A glutamine on a helix of the target, a PemK/MazF family toxin from a type II toxin-antitoxin system of Spirochaetales, marked the site addressed by this nanobody. All structures and outcomes were computed, so statements about binding are predictions and not experimental findings.

Target: MPKKQTFLSDAEKTPSGAKKRHLRIIITDPDNDQNQVIVSVTTLRYPSQDKSCVLLPGEHPFIKEKSIVDFKRTTVMSYIQIFNGIQKGLLIRKEDISDELLKRIQKAATKSKYISDEIKSMFVYF

Starting nanobody: QVQLQESGGGLVQAGGSLRLSCAASGHTFMIGRMGWFRQAPGKEREFVGAISTLRSRTSYADSVKDRFTISRDNAKNTVYLEMNNLKPEDTAVYYCAAAGAYYGGRYGPEYFDYWGQGTQVTVSS

Structure prediction before any mutation:
Amino acid sequence: MPKKQTFLSDAEKTPSGAKKRHLRIIITDPDNDQNQVIVSVTTLRYPSQDKSCVLLPGEHPFIKEKSIVDFKRTTVMSYIQIFNGIQKGLLIRKEDISDELLKRIQKAATKSKYISDEIKSMFVYF
Amino acid sequence: QVQLQESGGGLVQAGGSLRLSCAASGHTFMIGRMGWFRQAPGKEREFVGAISTLRSRTSYADSVKDRFTISRDNAKNTVYLEMNNLKPEDTAVYYCAAAGAYYGGRYGPEYFDYWGQGTQVTVSS
Repeated sequence: MPKKQTFLSDAEKTPSGAKKRHLRIIITDPDNDQNQVIVSVTTLRYPSQDKSCVLLPGEHPFIKEKSIVDFKRTTVMSYIQIFNGIQKGLLIRKEDISDELLKRIQKAATKSKYISDEIKSMFVYF
Repeated sequence: QVQLQESGGGLVQAGGSLRLSCAASGHTFMIGRMGWFRQAPGKEREFVGAISTLRSRTSYADSVKDRFTISRDNAKNTVYLEMNNLKPEDTAVYYCAAAGAYYGGRYGPEYFDYWGQGTQVTVSS
């Protein structure tokens, strides 16, 4: 999938245990195994949250409140996972982010202590 | 949307071996990582080990390193925990867990989205 593309992850909880959907952002090109680094956006609510990359309302249509990139939830997904997730309606495509926002996220990700060296090795595919 | 089923628990003498299995079903293409936790009576659930389904990279708690091995069968969506040189302190309910994504280096229970019902392992002295 192209970097800068975004999607919502499926809400898996039953109605009694509602799980909030999060905006996910593809921040690398695919590596040789077709894997890409995905970051997660969450609302800024607690002082303990990592504020190394803050997002403001209006920087993306889905971002309606002051938010952060939650680097603790940085993931790796393959083309097959993303494509099948979209086709089955488990992932919901949203608007792309700007090149400027992508570069801000990539810079913060490079400096984050919450992203493993294994995932950081994929940053050559920025 | 993912279900996990453990099997293979039981009673074993100290120094013995046991192999646990965890079969995943449902939307298994969404699983990026599977792992094992354990909980002894009166204790918090603790991480045992995990394997990334994307790159087959394994990680283990220090207390089980070199005695326990995690492997997977991609065709069957099944992860195994091979436990060797078992000790009485390994006695616990063992839980299979899975995450919808690989959370690089993060192994707290809050980073796993799906859980099995648990299987009892009892190691007698």

Residues were numbered sequentially along each chain, without an antibody scheme. Initially, the CDR1 backbone hydrogen-bonded to that glutamine, target Gln81, while CDR2 and CDR3 reached target Val76, Thr75 and Glu118. Each mutant was made from, and compared with, the best design so far, termed the incumbent.

## Mutant 1

Tryptophan in place of Phe29, tyrosine in place of Arg55 and glycine in place of Tyr103 were together predicted to be damaging. No reliable pose emerged. Phe29 had rested against target Asn84, Lys88 and Leu90, Arg55 had formed a salt bridge with target Asp31, and Tyr103 had touched target Arg73. With all three CDRs altered, no single cause could be assigned.

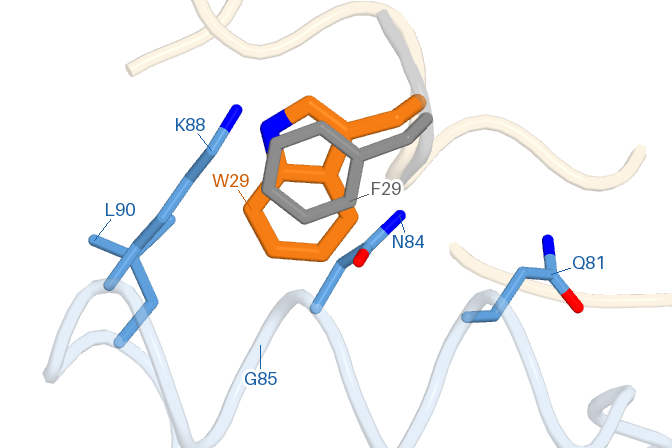
Tryptophan in place of Phe29 near target Gln81, Asn84, Lys88 and Leu90, with the old side chain gray, the new one orange and target residues blue. These views use one predicted model apiece and draw its polar contacts as dashes; the description keeps to bonds found in a majority of the models.

## Mutant 2

Phenylalanine in place of Tyr102, in CDR3, was predicted to be advantageous. The tyrosine had hydrogen-bonded to target Glu118 and touched Ile119. The phenylalanine lay against target Val76 and Glu118, and its backbone hydrogen-bonded to Thr75 and the Val76 backbone. Losing the hydroxyl may have freed the loop to settle along this strand. The mutant became the incumbent, although binder Arg55 lost its salt bridge to target Asp31.

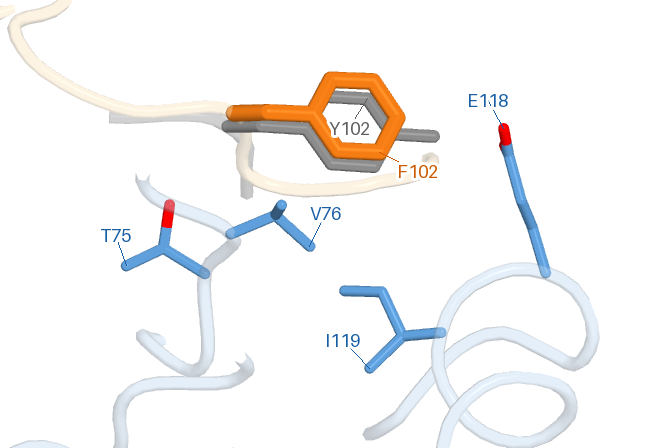
Phenylalanine in place of Tyr102, with target Thr75, Val76, Glu118 and Ile119.

## Mutant 3

Asparagine in place of Met30, aspartate in place of Gly100 and asparagine in place of Phe102 were predicted to be severely damaging. The complex could not be placed with confidence. Met30 had touched target Leu90, and its backbone, like that of Gly100, had bonded to target Gln81. Exchanging nonpolar side chains for polar ones while adding a charge probably disfavored burial, though the effects were inseparable.

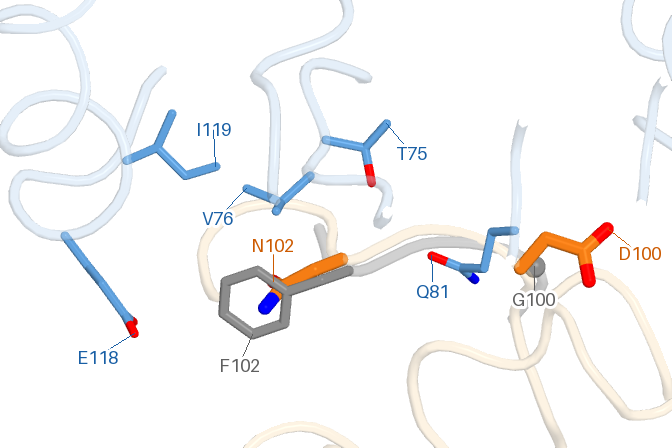
Asparagine in place of Phe102 and aspartate in place of Gly100, laid onto the earlier pose beside target Thr75, Val76, Gln81 and Glu118.

## Mutant 4

For proline in place of Leu54, in CDR2, the prediction was strongly damaging. The leucine had only grazed target Val76 and Gln81, so lost contacts hardly explained why no dependable pose remained. Proline restricts the backbone, which may have been awkward with the surrounding sequence as it stood.

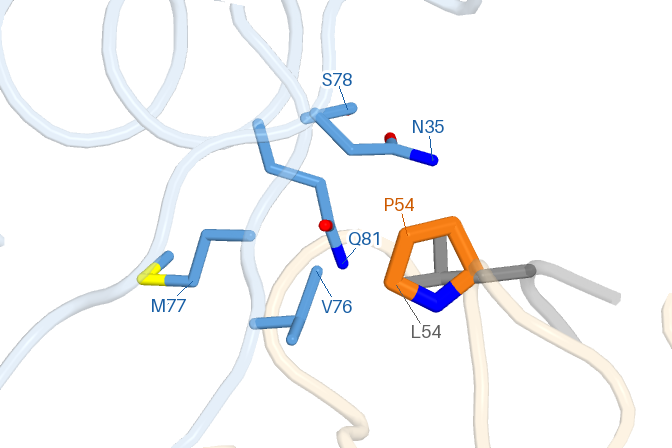
Proline in place of Leu54, with target Asn35, Val76, Met77, Ser78 and Gln81.

## Mutant 5

Proline in place of Leu54, glycine in place of Ser56 and arginine in place of Tyr103 were jointly predicted to be highly advantageous. The pose shifted, bringing Pro54 firmly against target Val76. Position 56 made no lasting contact before or after. Tyr103 had hydrogen-bonded to target Arg73, whereas Arg103 touched target Glu12 and lay near the like charge of Arg73. Binder Phe102 now sat among target Phe7, Arg24, Thr75 and Met77.

Since proline alone had been damaging in the prediction, its effect depended on the accompanying substitutions. A flexible glycine nearby may have accommodated it, but this was not isolated. All three were carried forward.

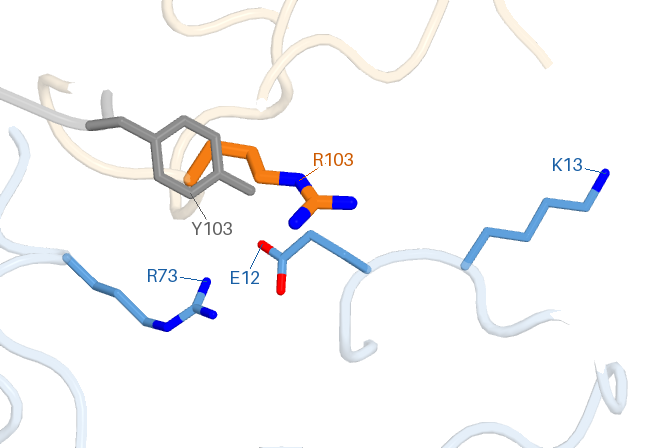
Arginine in place of Tyr103 near target Glu12, Lys13 and Arg73, with the old binder laid onto the new pose.

## Mutant 6

Asparagine in place of Phe29, valine in place of Arg55 and leucine in place of Phe102 made a combination predicted to be very damaging. It yielded no credible pose. The rings lost had covered the target's helical patch around Gly85 and the strand surface around Met77, and Arg55 had formed a salt bridge with target Glu118. Smaller side chains plausibly left these surfaces underfilled.

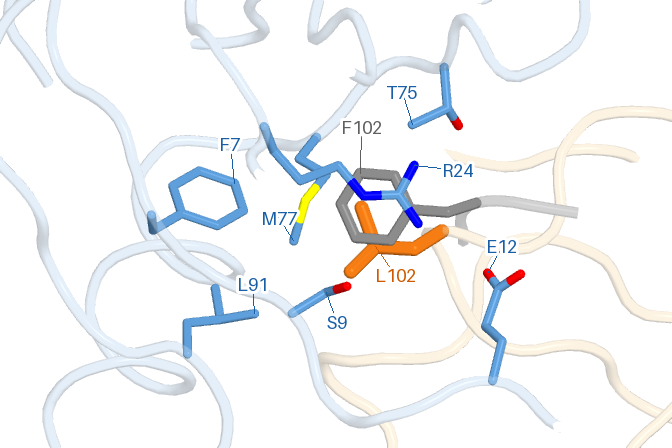
Leucine in place of Phe102, with target Phe7, Ser9, Arg24, Thr75 and Met77.

## Mutant 7

Tyrosine in place of Gly105, in CDR3, was predicted to be tolerated, with essentially no change. The glycine had brushed target Lys72, and the tyrosine reached target Ile119. This position apparently had room for a ring but gained little from it. The incumbent was retained.

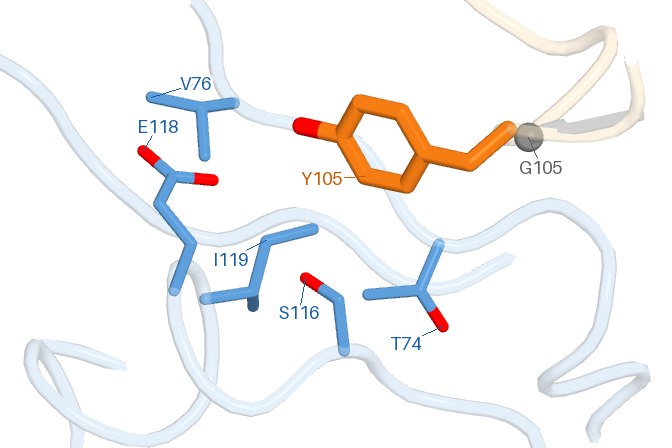
Tyrosine in place of Gly105, with target Thr74, Val76, Glu118 and Ile119.

## Mutant 8

Lysine in place of Phe29, glycine in place of Pro54 and tyrosine in place of Asp113 were predicted to be heavily damaging. The pose became uncertain. Asp113 had scarcely met target Glu12, but Pro54 had contacted target Val76, and Phe29 had adjoined target Lys88, where another positive charge could be repelled. No substitution could be blamed individually.

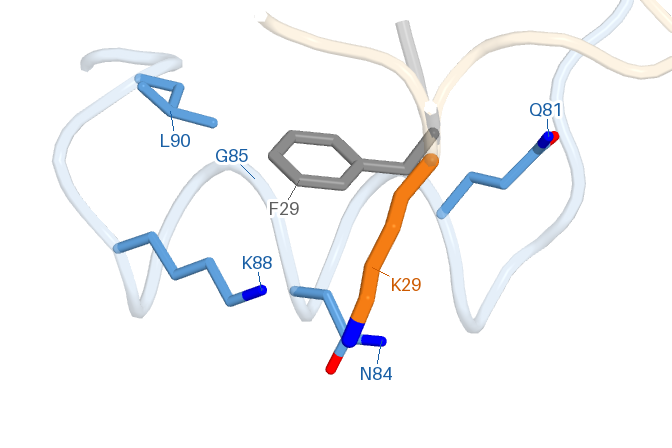
Lysine in place of Phe29, with target Gln81, Asn84, Gly85, Lys88 and Leu90.

## Mutant 9

On its own, tryptophan in place of Phe29 was predicted to be damaging. It preserved the backbone bond to target Gln81 and the contacts with Lys88 and Leu90, but lost those with Asn84 and Gly85. A helical glycine leaves a shallow surface that a ring can approach closely, and the larger indole seemingly fitted it less well.

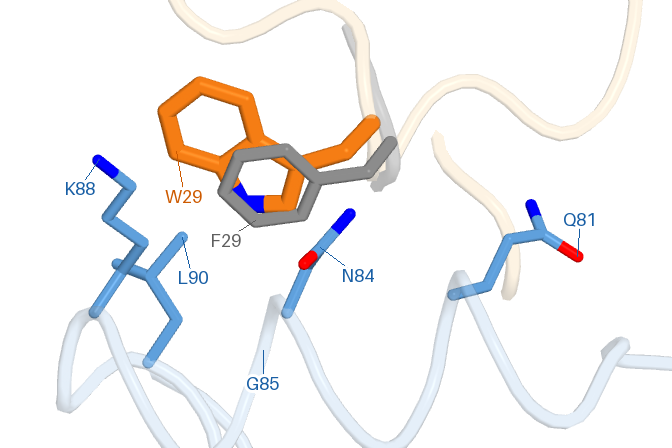
Tryptophan in place of Phe29, with target Gln81, Asn84, Gly85, Lys88 and Leu90.

## Mutant 10

The prediction for leucine in place of Arg55, in CDR2, was advantageous. Leucine kept the contacts with target Val76 and Glu118, while giving up the salt bridge to Glu118, a hydrogen bond to its backbone and contact with Met122. Binder Phe102 also reached target Ser9. A compact nonpolar group may have covered Val76 at a lower desolvation cost than arginine. This mutant became the incumbent.

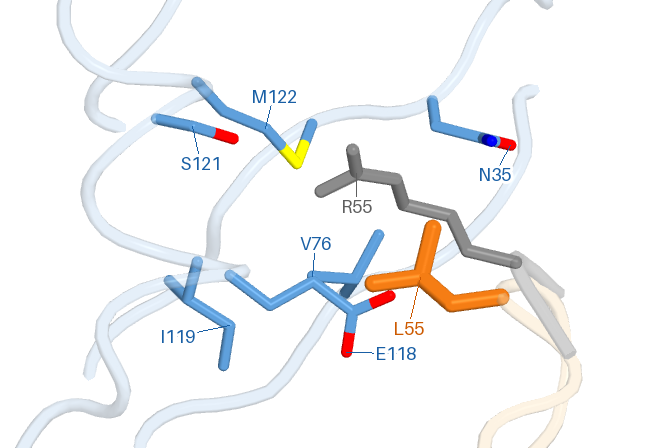
Leucine in place of Arg55, with target Asn35, Val76, Glu118 and Met122.

## Mutant 11

Serine in place of Gly100, in CDR3, was predicted to be severely damaging. Neither residue contacted the target steadily, yet binder His27, Phe29 and Pro54 lost contact with target Leu90, Gly85 and Met77, respectively, and the Phe102 backbone gained a bond to target Arg24. Glycine probably permitted a loop geometry that a side chain disturbed.

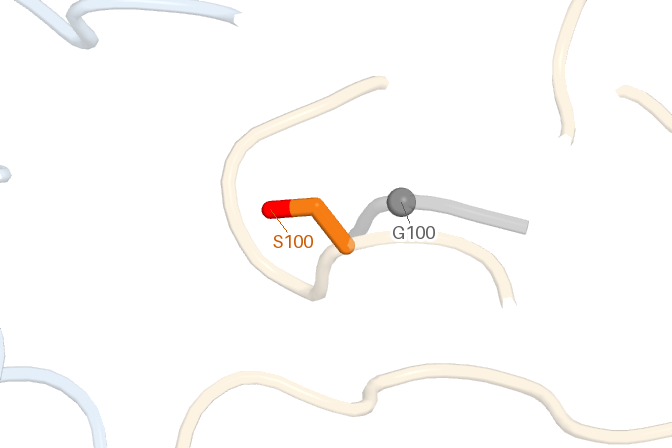
Serine in place of Gly100, with no target residue close enough to be drawn.

## Mutant 12

Isoleucine in place of Thr53, in CDR2, was predicted to be highly damaging. The threonine had lightly touched target Val76 and Gln81, and the isoleucine made no stable contact. Its neighbor Pro54 came away from target Asn35 and Met77, suggesting that the small polar threonine had helped position the loop.

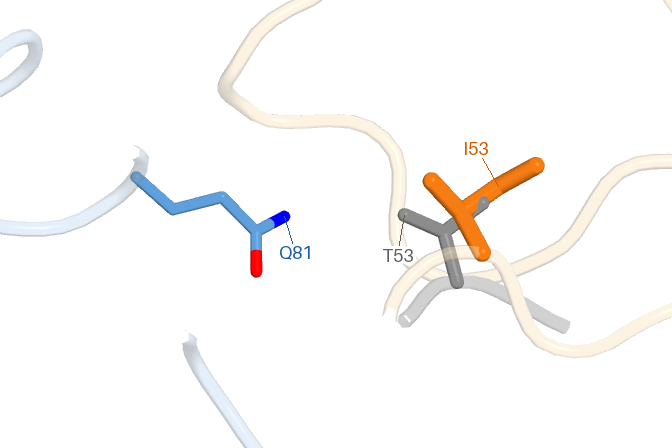
Isoleucine in place of Thr53, with target Gln81.

## Mutant 13

With tryptophan in place of Phe102, the predicted effect was strongly damaging. The indole retained target Ser9 and Arg24 but left Thr75 and Met77 for Asp10 and Glu12, and the backbone bond moved from target Arg73 to Arg24. Binder Phe29 and Pro54 also lost contacts. The ring was probably too large to sit as phenylalanine had.

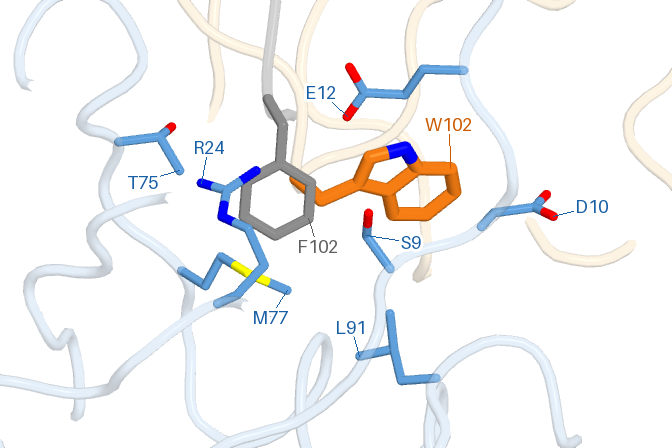
Tryptophan in place of Phe102, with target Ser9, Asp10, Glu12, Arg24, Thr75 and Met77.

## Mutant 14

Serine in place of Arg57, proline in place of Ala101 and tyrosine in place of Arg106 were together predicted to be advantageous. Ser57 replaced a salt bridge to target Glu118 with a hydrogen bond. Pro101 kept the backbone bond to target Thr75 and added contact with Met77. Tyr106 only skimmed target Lys72 but removed a positive charge beside it. Added packing, a stiffer loop or reduced repulsion could each have contributed, and all three substitutions entered the incumbent.

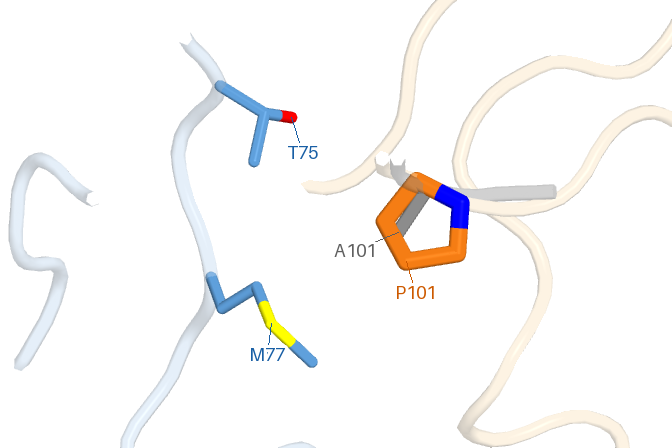
Proline in place of Ala101, with target Thr75 and Met77.

## Mutant 15

Aspartate in place of Phe102 was predicted to be severely damaging. It hydrogen-bonded to target Ser9 and stayed against Arg24, but lost Phe7, Ile38, Thr75 and Met77 and brought a negative charge near Glu12. A new salt bridge from binder Arg103 to target Glu12 apparently could not compensate for the vacated nonpolar surface.

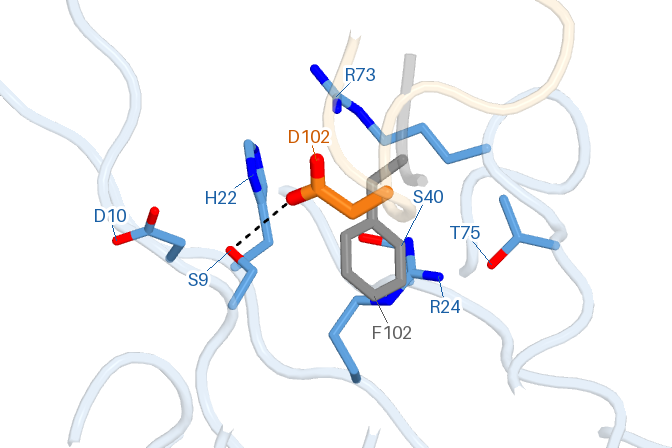
Aspartate in place of Phe102, with target Ser9, Arg24, Arg73 and Thr75.

## Final design and preferences of the target

Mutant 14 was the best design overall, combining the substitutions of mutants 2, 5, 10 and 14. Its modelled interface was confident, and it was predicted to bind far better than the starting nanobody.

Final nanobody: QVQLQESGGGLVQAGGSLRLSCAASGHTFMIGRMGWFRQAPGKEREFVGAISTPLGSTSYADSVKDRFTISRDNAKNTVYLEMNNLKPEDTAVYYCAAAGPFRGGYYGPEYFDYWGQGTQVTVSS

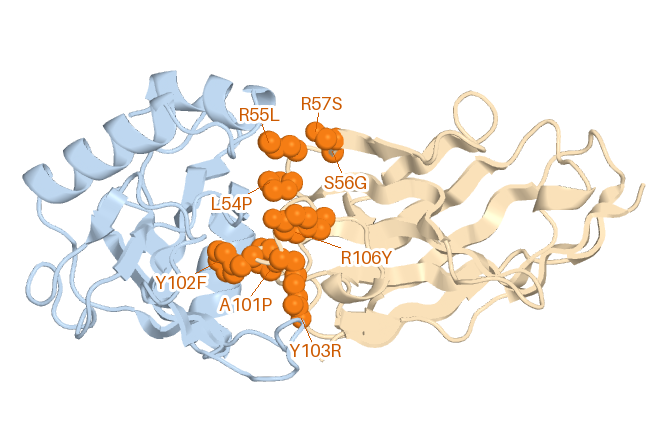
The final complex, with the target pale blue, the binder pale orange and side chains differing from the start as orange spheres.

The predictions favored phenylalanine at two binder positions: 29, against target Asn84, Gly85, Lys88 and Leu90, and 102, among target Phe7, Arg24, Ile38, Thr75 and Met77. Between them, they favored compact nonpolar residues around target Val76 and Met77, namely Leu55 and, within their respective combinations, Pro54 and Pro101. Backbone hydrogen bonds to target Gln81, Thr75 and Arg73 completed the core, with binder Ser57 and Tyr114 bonding to target Glu118 and Glu12. Salt bridges to Glu118 appeared dispensable.

The predictions argued against tryptophan at either phenylalanine position, aspartate at 102, and proline at 54 without its accompanying substitutions. They also favored retaining binder Thr53 and Gly100, which contributed little direct contact but appeared to keep the contacting loops in place.